Mutational analysis of a nanobody designed against Bacillus subtilis YopX

The starting design was a 122-residue nanobody (VHH) modelled against the SPbeta prophage-derived uncharacterized protein YopX of Bacillus subtilis. It sat with CDR3 alongside a target β-strand and with CDR1 and CDR2 against a nearby loop. All structures and effects reported here came from computational prediction rather than measurement.

Target sequence: MNTAYRVWDGEQMHYWDDEGLSLIIKSNGDWTLKRLYTDVLVPVVDSTNRNAALMWGAKVRGKFIYDRSIVKITSDDKESSDVCEVKFSDGVFQVDVSKISADYDVTAVGWVEYATIEVIGDVYQNPELLEGVK

Starting nanobody sequence: EVQLLESGGGEVQPGGSLRLSCAASGFTFSISYMSWYRQAPGKQREWVSVISSSGSTYYAESVKGRFTISRDNAKNTLYLQMSSLRAEDTAVYYCTSEIEDEYRPGIYYEYWGQGTLVTVKP

Modelled complex:
């Protein structure tokens, strides 16, 4: 299983596949993000910064999906859509599909077979997308 | 199991010398970055020095020119040669490393030794 991450440092987002990044995890769950500079790892941000966040991701149907992503969900018939936040909970990435499905409320992203899911941002860079905007 | 075990601490007069050792096991030592940190009584932990897997060395300004970090990959051992010791060098010295997860590239776990006490008499 491939495990991906991204880190919001309070100003910009850093992804696991950016050049030179290393994520350091302590036994208590605290973390530090470092970047290789010349031959030494230099701290970027750590878990003591309350404006920072570590977000896990995974590959779902050929695309990377991260905790706290903002997605547009469009029904297969193109008649319904919604914008919602992806949340990682209980080991799965979940999304509320109640506005486009009569049968389901919160559903794992991998189980949404009757709609198209498009990542359009995240809660840190695009908080305005969740303010009731479609 | 990753283990880091420091030794070589003790009491020394100002201007004296000590050599600290850190015996490492449970990981591939030769490709690891290895560091020394120290913590004086009542103070925060402070970075002292780092040596890369390729042998490049870097030092905190407070110890540059007096301390030398080195490694012996055949013995899985990290060293800190301390010279011209001063009272402010009194601290517990820690060997540390950040070891990459076997299955998740780019994710590292931080490990620390138990520490060895260096006391420079006033």
């Amino acid at each position: 299983m491939n495990t991906a991450y991204r880190v919001w440092d309070g100003e910009q987002m850093h992804y696991w596949d950016d050049e030179g990044l290393s994520l350091i995890i302590k036994s208590n769950g605290d973390w530090t993000l470092k970047r290789l500079y010349t031959d030494v790892l230099v701290p970027v941000v750590d878990s003591t910064n309350r404006n920072a966040a570590l977000m896990w991701g995974a590959k779902v149907r050929g695309k990377f999906i991260y905790d706290r992503s903002i997605v547009k969900i469009t029904s297969d018939d193109k008649e319904s859509s919604d914008v919602c936040e992806v949340k990682f909970s209980d080991g799965v990435f979940q999304v509320d599909v109640s506005k486009i499905s009569a049968d389901y409320d919160v559903t794992a992203v991998g189980w949404v077979e009757y709609a198209t899911i498009e990542v359009i941002g995240d809660v840190y860079q695009n908080p305005e997308l969740l303010e009731g905007v479609k | 199991e990753v283990q880091l075990l420091e030794s070589g601490g003790g009491e020394v007069q100002p201007g004296g010398s000590l050599r600290l050792s850190c015996a490492a096991s449970g990981f591939t030592f030769s490709i690891s970055y290895m560091s020394w940190y120290r913590q004086a009584p009542g103070k925060q932990r402070e970075w002292v020095s780092v040596i890369s897997s390729s042998g490049s060395t870097y030092y905190a300004e407070s110890v540059k020119g007096r301390f030398t970090i080195s490694r012996d990959n055949a013995k899985n051992t990290l060293y800190l040669q301390m010279s011209s010791l001063r009272a402010e060098d009194t601290a517990v010295y820690y060997c540390t490393s950040e070891i990459e997860d076997e299955y998740r590239p780019g994710i590292y776990y931080e490990y620390w030794g138990q520490g060895t006490l260096v006391t420079v008499k006033p």

Residues were numbered sequentially along each chain, without an antibody numbering scheme. In CDR3, Gly106, Tyr108 and Glu110 formed backbone hydrogen bonds with the target strand at Leu23 and Ile25. Binder Ile107 lay against target Tyr5, Ile25 and Trp56, and binder Tyr108 covered target Ser22 and Ile24. Binder Arg104, Tyr109 and Glu110 touched target Thr3, Ile25 and Lys26, respectively, while binder Glu98 met target Ile24 and formed a salt bridge with target Lys34. At the loop, binder Tyr33, Ser52, Ser54 and Ser56 hydrogen-bonded to target Asp39, and binder Tyr58 rested on target Asp39 and Val40. Each trial was built on, and compared with, the best design so far, termed the incumbent.

Trial 1. Binding-wise, the Ser54 to Arg variant was predicted to be essentially unchanged. The CDR2 serine had hydrogen-bonded to target Asp39, whereas arginine only grazed that residue despite its complementary charge. Binder Ile107 also lost contact with target Ile25. The serine's hydrogen bond appeared dispensable, perhaps because its neighbours also engaged Asp39. The mutation was not retained.

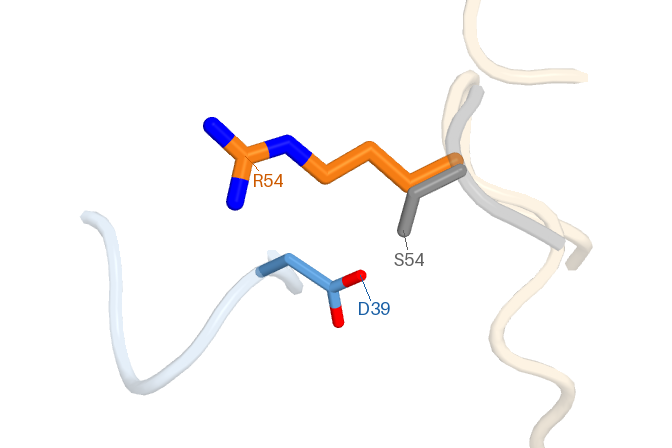
Ser54 to Arg beside target Asp39, with the old side chain in gray, the new one in orange and the target residue in blue. The close-ups each come from a single predicted structure, whose polar contacts are dashed; the text counts only contacts that most of the models share.

Trial 2. Grafting Glu98 to Leu onto the incumbent left its modelled grip on the target about the same. Leucine preserved this CDR3 position's contact with target Ile24 but could not form the salt bridge to Lys34. Binder Trp47 and Glu110 gained contacts with target Val40 and Ile24, respectively, while binder Ser54 and Ser56 lost their bonds to target Asp39 and binder Tyr58 left target Val40. The added packing may have offset the lost polar interactions. The starting design remained the incumbent.

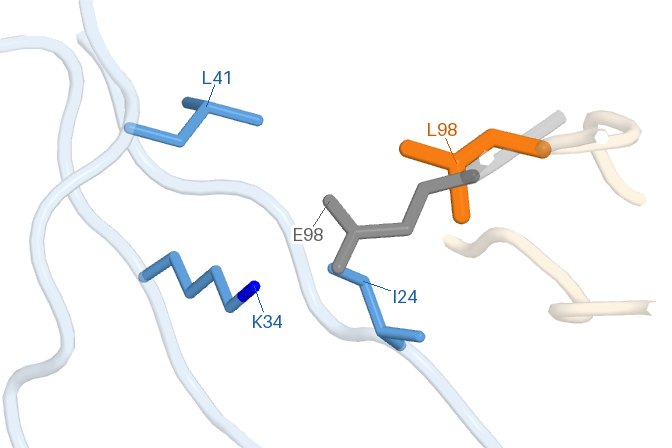
Glu98 to Leu with target Ile24, Lys34 and Leu41.

Trial 3. The computed binding call for Tyr33 to Arg, Ser54 to Asn, Tyr58 to Met and Glu98 to Asp together was a loss. The first three positions, in CDR1 and CDR2, had all contacted target Asp39, and Glu98 had paired with target Lys34. The variant could not be placed reliably, so its new contacts were unknown. Removing both aromatic rings from around the target loop may have been costly, but no single mutation could be blamed. The set was discarded.

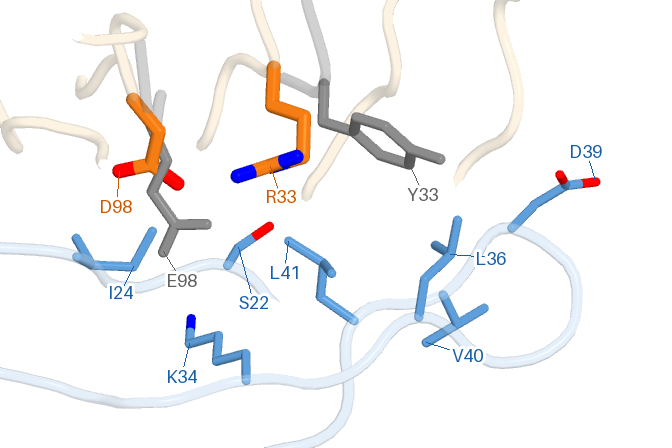
Tyr33 to Arg and Glu98 to Asp, with target residues including Ile24, Lys34, Asp39 and Leu41.

Trial 4. Predicted binding of the variant carrying Tyr58 to Ile, Glu98 to Arg, Arg104 to Gln and Tyr108 to Asp was severely impaired. No dependable pose emerged. Judging from the earlier contacts, Arg98 would have brought a positive charge toward target Lys34, and Asp108 would have replaced the ring covering target Ser22 and Ile24 with a small, charged group. Either could have contributed, as could the changes facing target Asp39, Val40 and Thr3. None was kept.

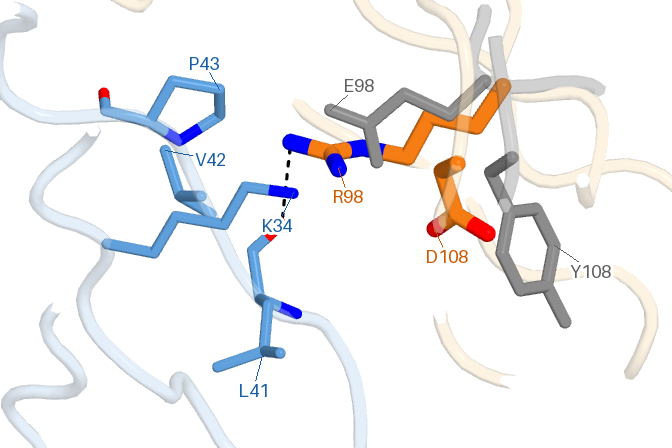
Glu98 to Arg and Tyr108 to Asp with target Lys34, Leu41, Val42 and Pro43, the old binder superimposed on the new pose.

Trial 5. Adding Ser54 to Arg, Thr57 to Ala, Tyr58 to Phe and Tyr109 to Ile left the predicted grip largely unaltered. In CDR2, Arg54 lay against target Asp39, Phe58 kept contact with target Val40 but not Asp39, and position 57 had no consistent partner before or after. In CDR3, the smaller Ile109 scarcely reached target Ile25. Binder Tyr33 gained contact with target Leu41, while binder Glu110 lost its backbone bond to target Ile25. These exchanges apparently balanced, and the incumbent stood.

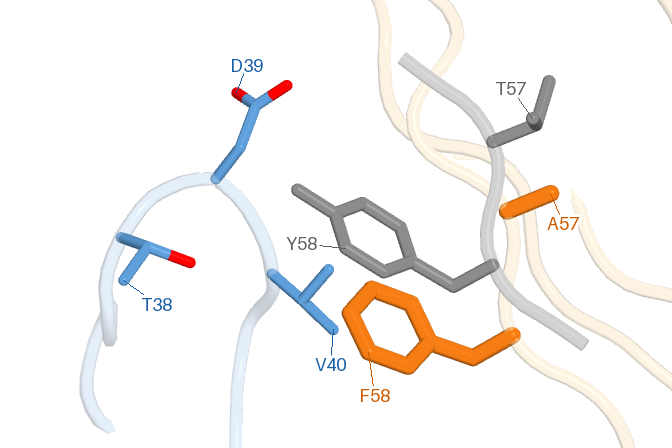
Tyr58 to Phe and Thr57 to Ala near target Thr38, Asp39 and Val40.

Trial 6. The computed binding call for Tyr58 to Phe alone was a slight gain. The mutation removed only a hydroxyl from this CDR2 ring. Tyrosine had rested on target Asp39 and Val40, whereas phenylalanine made no persistent target contact in this model, so the contacts did not explain the improvement. The Phe58 variant became the incumbent.

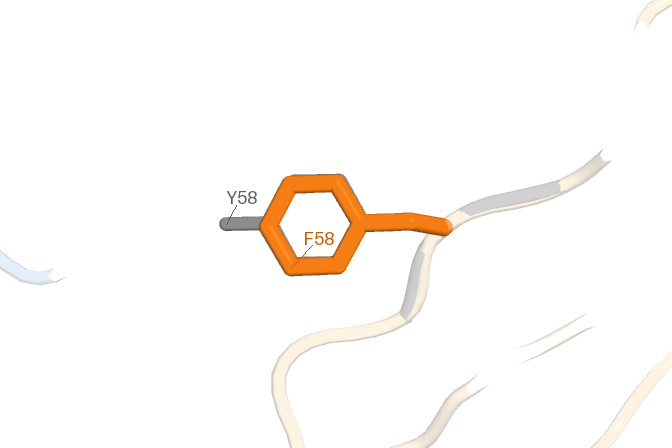
Tyr58 to Phe, with the old binder superimposed on the new pose and no target residue near enough to draw.

Trial 7. In predicted binding, the variant combining Arg104 to Val, Pro105 to Tyr, Ile107 to Ser and Tyr109 to Met was greatly weakened. In the incumbent's CDR3, Ile107 had occupied a hydrophobic patch formed by target Tyr5, Leu23, Ile25 and Trp56. Binder Arg104 had touched target Thr3 and Trp56, and binder Tyr109 had touched target Ile25. The new placement was uncertain. A small, polar serine would suit that patch poorly, and losing Pro105, although it had no steady partner, might have loosened the loop. These effects were not separated, and the set was rejected.

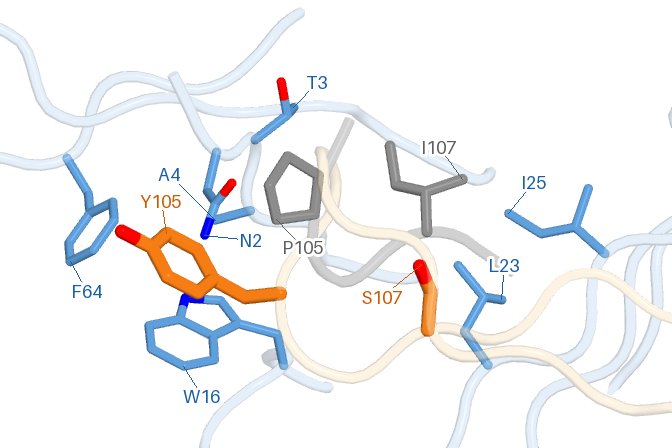
Pro105 to Tyr and Ile107 to Ser with target residues including Thr3, Trp16, Leu23 and Ile25, the old binder overlaid on the new pose.

Trial 8. Grafting Ser54 to Arg, Glu98 to Asp, Glu100 to Lys and Tyr109 to Ile onto the incumbent left its expected grip much as it was. Arg54 formed a salt bridge with target Asp39, which the incumbent's serine had not steadily contacted. The shorter Asp98 still reached target Ile24 and Lys34, position 100 remained unengaged, and Ile109 only brushed target Ile25. The pose shifted, bringing binder Tyr33 onto target Val40 and Leu41 and letting binder Gln44 bond to the backbone of target Thr48. Binder Ile107 and Glu110, however, left target Trp56 and Lys26, respectively, possibly cancelling any benefit. The mutations were not adopted.

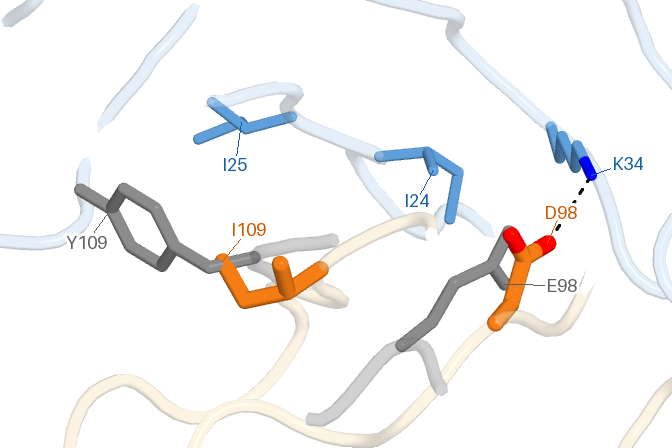
Glu98 to Asp and Tyr109 to Ile with target Ile24, Ile25 and Lys34.

Trial 9. The computed binding call for Gly106 to Lys was no appreciable change. Lysine maintained this CDR3 position's backbone bond to target Leu23, suggesting that glycine's flexibility was not required, but its side chain found no stable partner. Binder Glu110 moved from target Lys26 to Ile24, binder Glu98 lost contact with target Ile24, and binder Arg45 approached the like charge of target Lys26. The incumbent was retained.

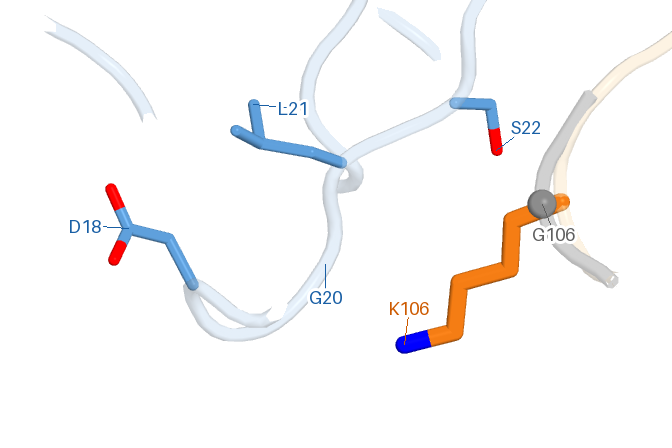
Gly106 to Lys near target Asp18, Gly20, Leu21 and Ser22.

Trial 10. Modelled binding of the variant with Ser54 to Leu, Ser56 to Gly, Glu100 to Arg and Tyr109 to Ile was strongly impaired. Among these positions, only Tyr109 had made a steady contact in the incumbent, with target Ile25, and isoleucine there had been tolerated in trials 5 and 8. The variant had no trustworthy pose, and the old contacts did not account for the loss. Replacing the CDR2 serines might have disturbed that turn or its polarity near target Asp39. The set was dropped.

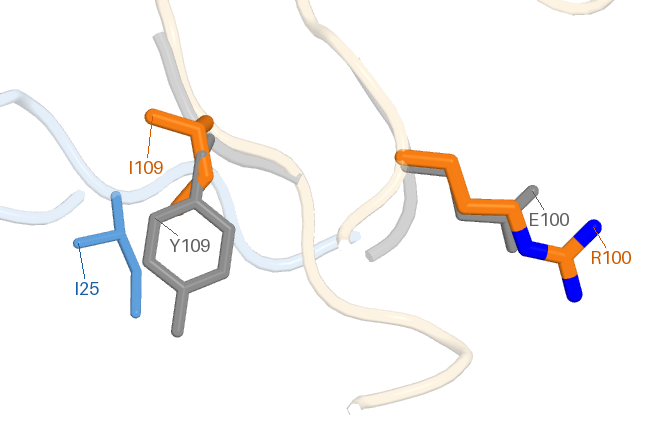
Tyr109 to Ile and Glu100 to Arg with target Ile25.

Trial 11. Introducing Ile107 to Tyr greatly loosened the predicted grip on the target. Isoleucine had fitted among target Tyr5, Leu23, Ile25 and Trp56, and with tyrosine the complex could no longer be modelled with confidence. This single mutation identified position 107 of CDR3 as sensitive. The patch probably suited a compact aliphatic group better than a longer, rigid ring bearing a hydroxyl. Ile107 was kept.

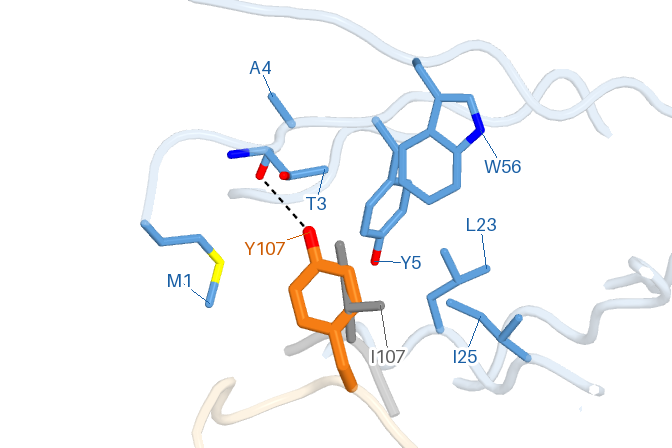
Ile107 to Tyr among target residues including Tyr5, Leu23, Ile25 and Trp56.

Trial 12. The computed binding call for Glu98 to Ile was a large loss. Glutamate had contacted target Ile24 and paired with Lys34, whereas the variant had no reliable placement. Loss of the salt bridge was an insufficient explanation, because leucine had been tolerated in trial 2. Isoleucine branches closer to the backbone and may have fitted poorly at the base of CDR3, although the two variants also differed at position 58. Glu98 was retained.

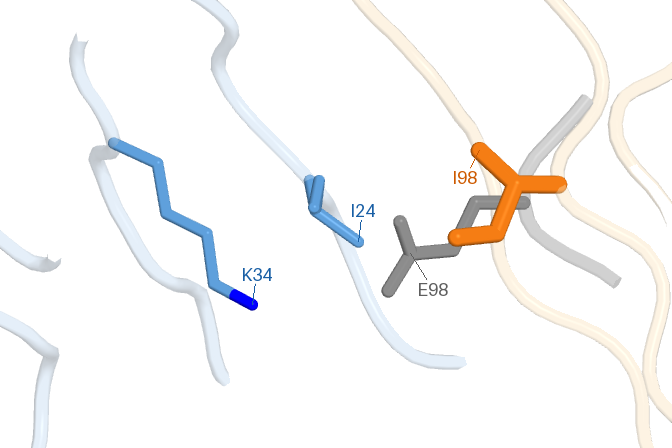
Glu98 to Ile beside target Ile24 and Lys34.

Trial 13. Binding-wise, the variant bearing Ser56 to Tyr, Glu98 to Ala, Ile99 to Pro and Tyr109 to Pro was predicted to be far poorer. Its contacts could not be assigned. Binder Ser56 and Ile99 had lacked steady partners, whereas Glu98 had engaged target Ile24 and Lys34, and Tyr109 had met target Ile25. Alanine would have given up most of the reach at position 98, and the prolines could have distorted CDR3, but this trial did not distinguish the causes. None of the mutations went forward.

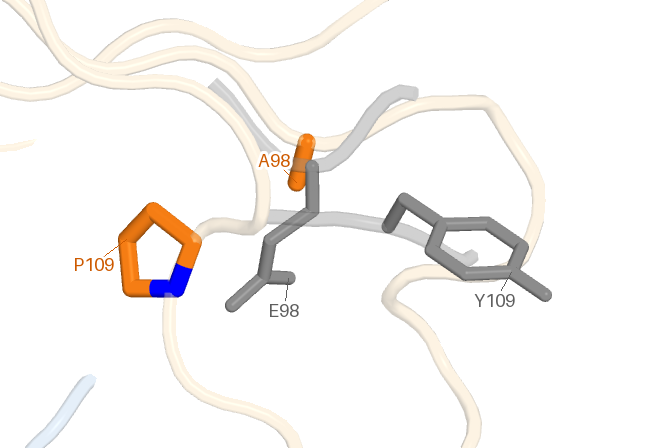
Glu98 to Ala and Tyr109 to Pro, with the old binder overlaid on the new pose and no target residue within drawing range.

Trial 14. Grafting Tyr109 to Pro alone onto the incumbent sharply loosened its modelled grip. Tyrosine had lain against target Ile25, and no credible pose was obtained with proline. Because isoleucine had been tolerated while scarcely touching Ile25, the backbone was the likelier cause. Proline restricts backbone geometry, and here it lay between binder Tyr108 and Glu110, both of which paired with the target strand. This mutation could also have sufficed for the loss in trial 13. It was rejected.

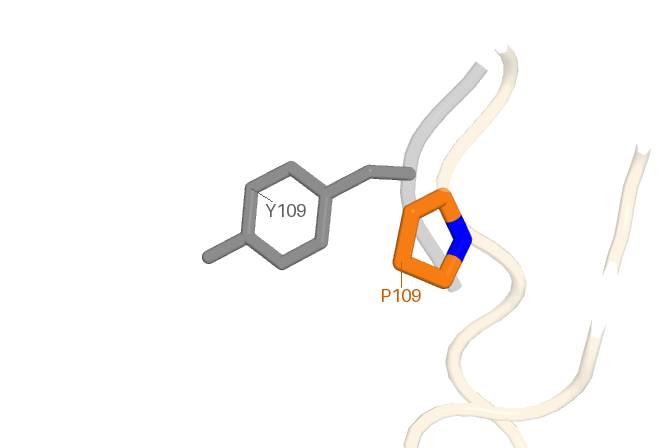
Tyr109 to Pro, with the old binder superimposed on the new pose and no target residue close enough to show.

Trial 15. The computed binding call for Glu98 to Met, Arg104 to Trp, Ile107 to Leu and Tyr108 to Phe was a heavy loss. All the original CDR3 residues had contacted the target: Glu98 at Ile24 and Lys34, Arg104 at Thr3 and Trp56, Ile107 at the hydrophobic patch, and Tyr108 along the strand. The new pose was too uncertain to interpret. Even conservative changes at 107 and 108 might have upset a close fit, but the bulky Trp104 or uncharged Met98 could also have contributed. The incumbent stood.

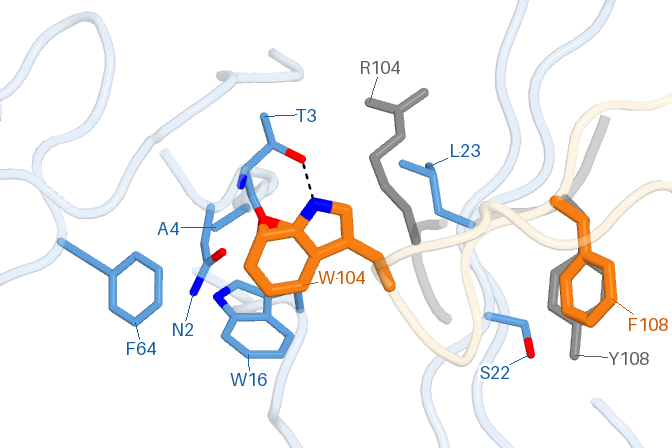
Arg104 to Trp and Tyr108 to Phe with target residues including Thr3, Trp16, Ser22 and Leu23.

Trial 16. Predicted binding of the variant with Ser54 to Arg, Glu100 to Arg, Gly106 to Lys and Tyr109 to Ile was improved. Lys106 kept glycine's backbone bond to target Leu23 and added one from its backbone to target Tyr5. Its side chain lay along target Trp16 and Leu21 and hydrogen-bonded to the backbones of Trp16, Asp18 and Leu21, as suits an ammonium group among carbonyl oxygens. Binder Arg54 and Ser52 gained packing against target Asp39, as did binder Tyr33 and Tyr108 against target Leu41. Arg100, like the glutamate before it, had no steady partner, and Ile109 only grazed target Ile25. Lys106 offered a plausible explanation, but it had been neutral alone in trial 9, so the gain could be assigned only to the combination. All four mutations entered the incumbent.

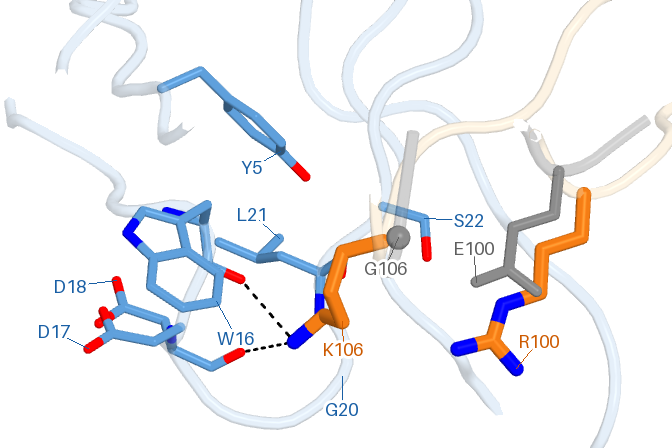
Gly106 to Lys and Glu100 to Arg with target residues including Tyr5, Trp16, Asp18 and Leu21.

Trial 17. Adding Phe29 to Arg improved the incumbent's predicted grip on the target. Neither residue at this CDR1 position made a persistent target contact. Elsewhere, the binder's framework became engaged: Tyr37 hydrogen-bonded to target Lys34, Arg45 formed a salt bridge with target Asp46, and Trp47 met target Pro43. Binder Ser52 lost its packing against target Asp39. The effect was presumably indirect, and the contacts did not reveal how exchanging a hydrophobic ring for a charged side chain produced it. The mutation was carried forward.

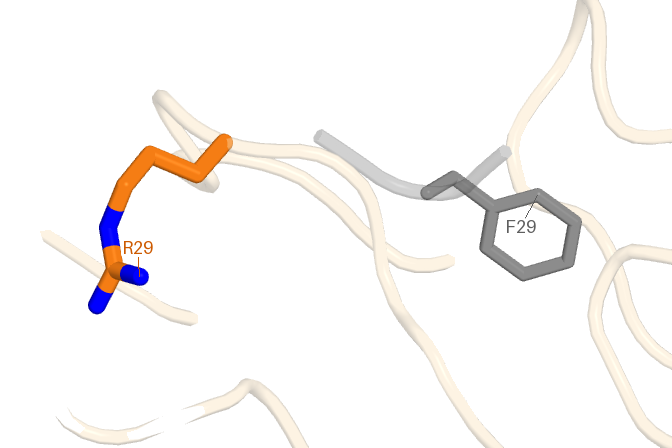
Phe29 to Arg, with the old binder overlaid on the new pose and no target residue near enough to appear.

The best design overall carried Phe29 to Arg, Ser54 to Arg, Tyr58 to Phe, Glu100 to Arg, Gly106 to Lys and Tyr109 to Ile. Its predicted binding was far better than that of the starting design, and its interface was modelled with moderate confidence.

Final nanobody sequence: EVQLLESGGGEVQPGGSLRLSCAASGFTRSISYMSWYRQAPGKQREWVSVISSRGSTFYAESVKGRFTISRDNAKNTLYLQMSSLRAEDTAVYYCTSEIRDEYRPKIYIEYWGQGTLVTVKP

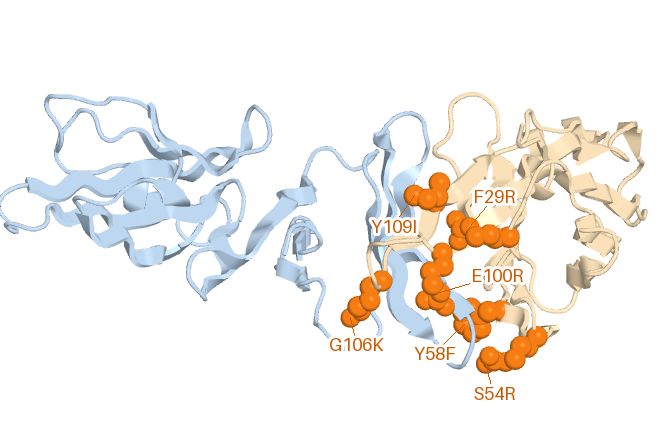
The whole final complex, with the target in pale blue, the binder in pale orange and the side chains that differ from the start as orange spheres.

Overall, the predictions favored a CDR3 that paired with target Leu23 and Ile25 through the backbone of binder positions 106, 108 and 110. They favored isoleucine at 107 against target Tyr5, Ile25 and Trp56, with tyrosine retained at 108 over target Ser22, Ile24 and Leu41. Lysine at 106, reaching the backbone of target Trp16 and Asp18, was favored only with accompanying mutations. Binder Glu98 and Glu110 both paired with target Lys34 in the final model, although position 98 had also tolerated leucine and, in combination, aspartate.

Around target Asp39, the preferred design placed hydrogen-bond donors and a positive charge (binder Ser52, Ser56 and Arg54). Binder Tyr33, Trp47, Val50 and Phe58 covered the nonpolar target stretch from Val40 to Pro43, and arginine at binder position 29 was favored without direct contact. The clearest changes to avoid, each predicted to be very damaging on its own, were tyrosine at 107, isoleucine at 98 and proline at 109, within the paired strand.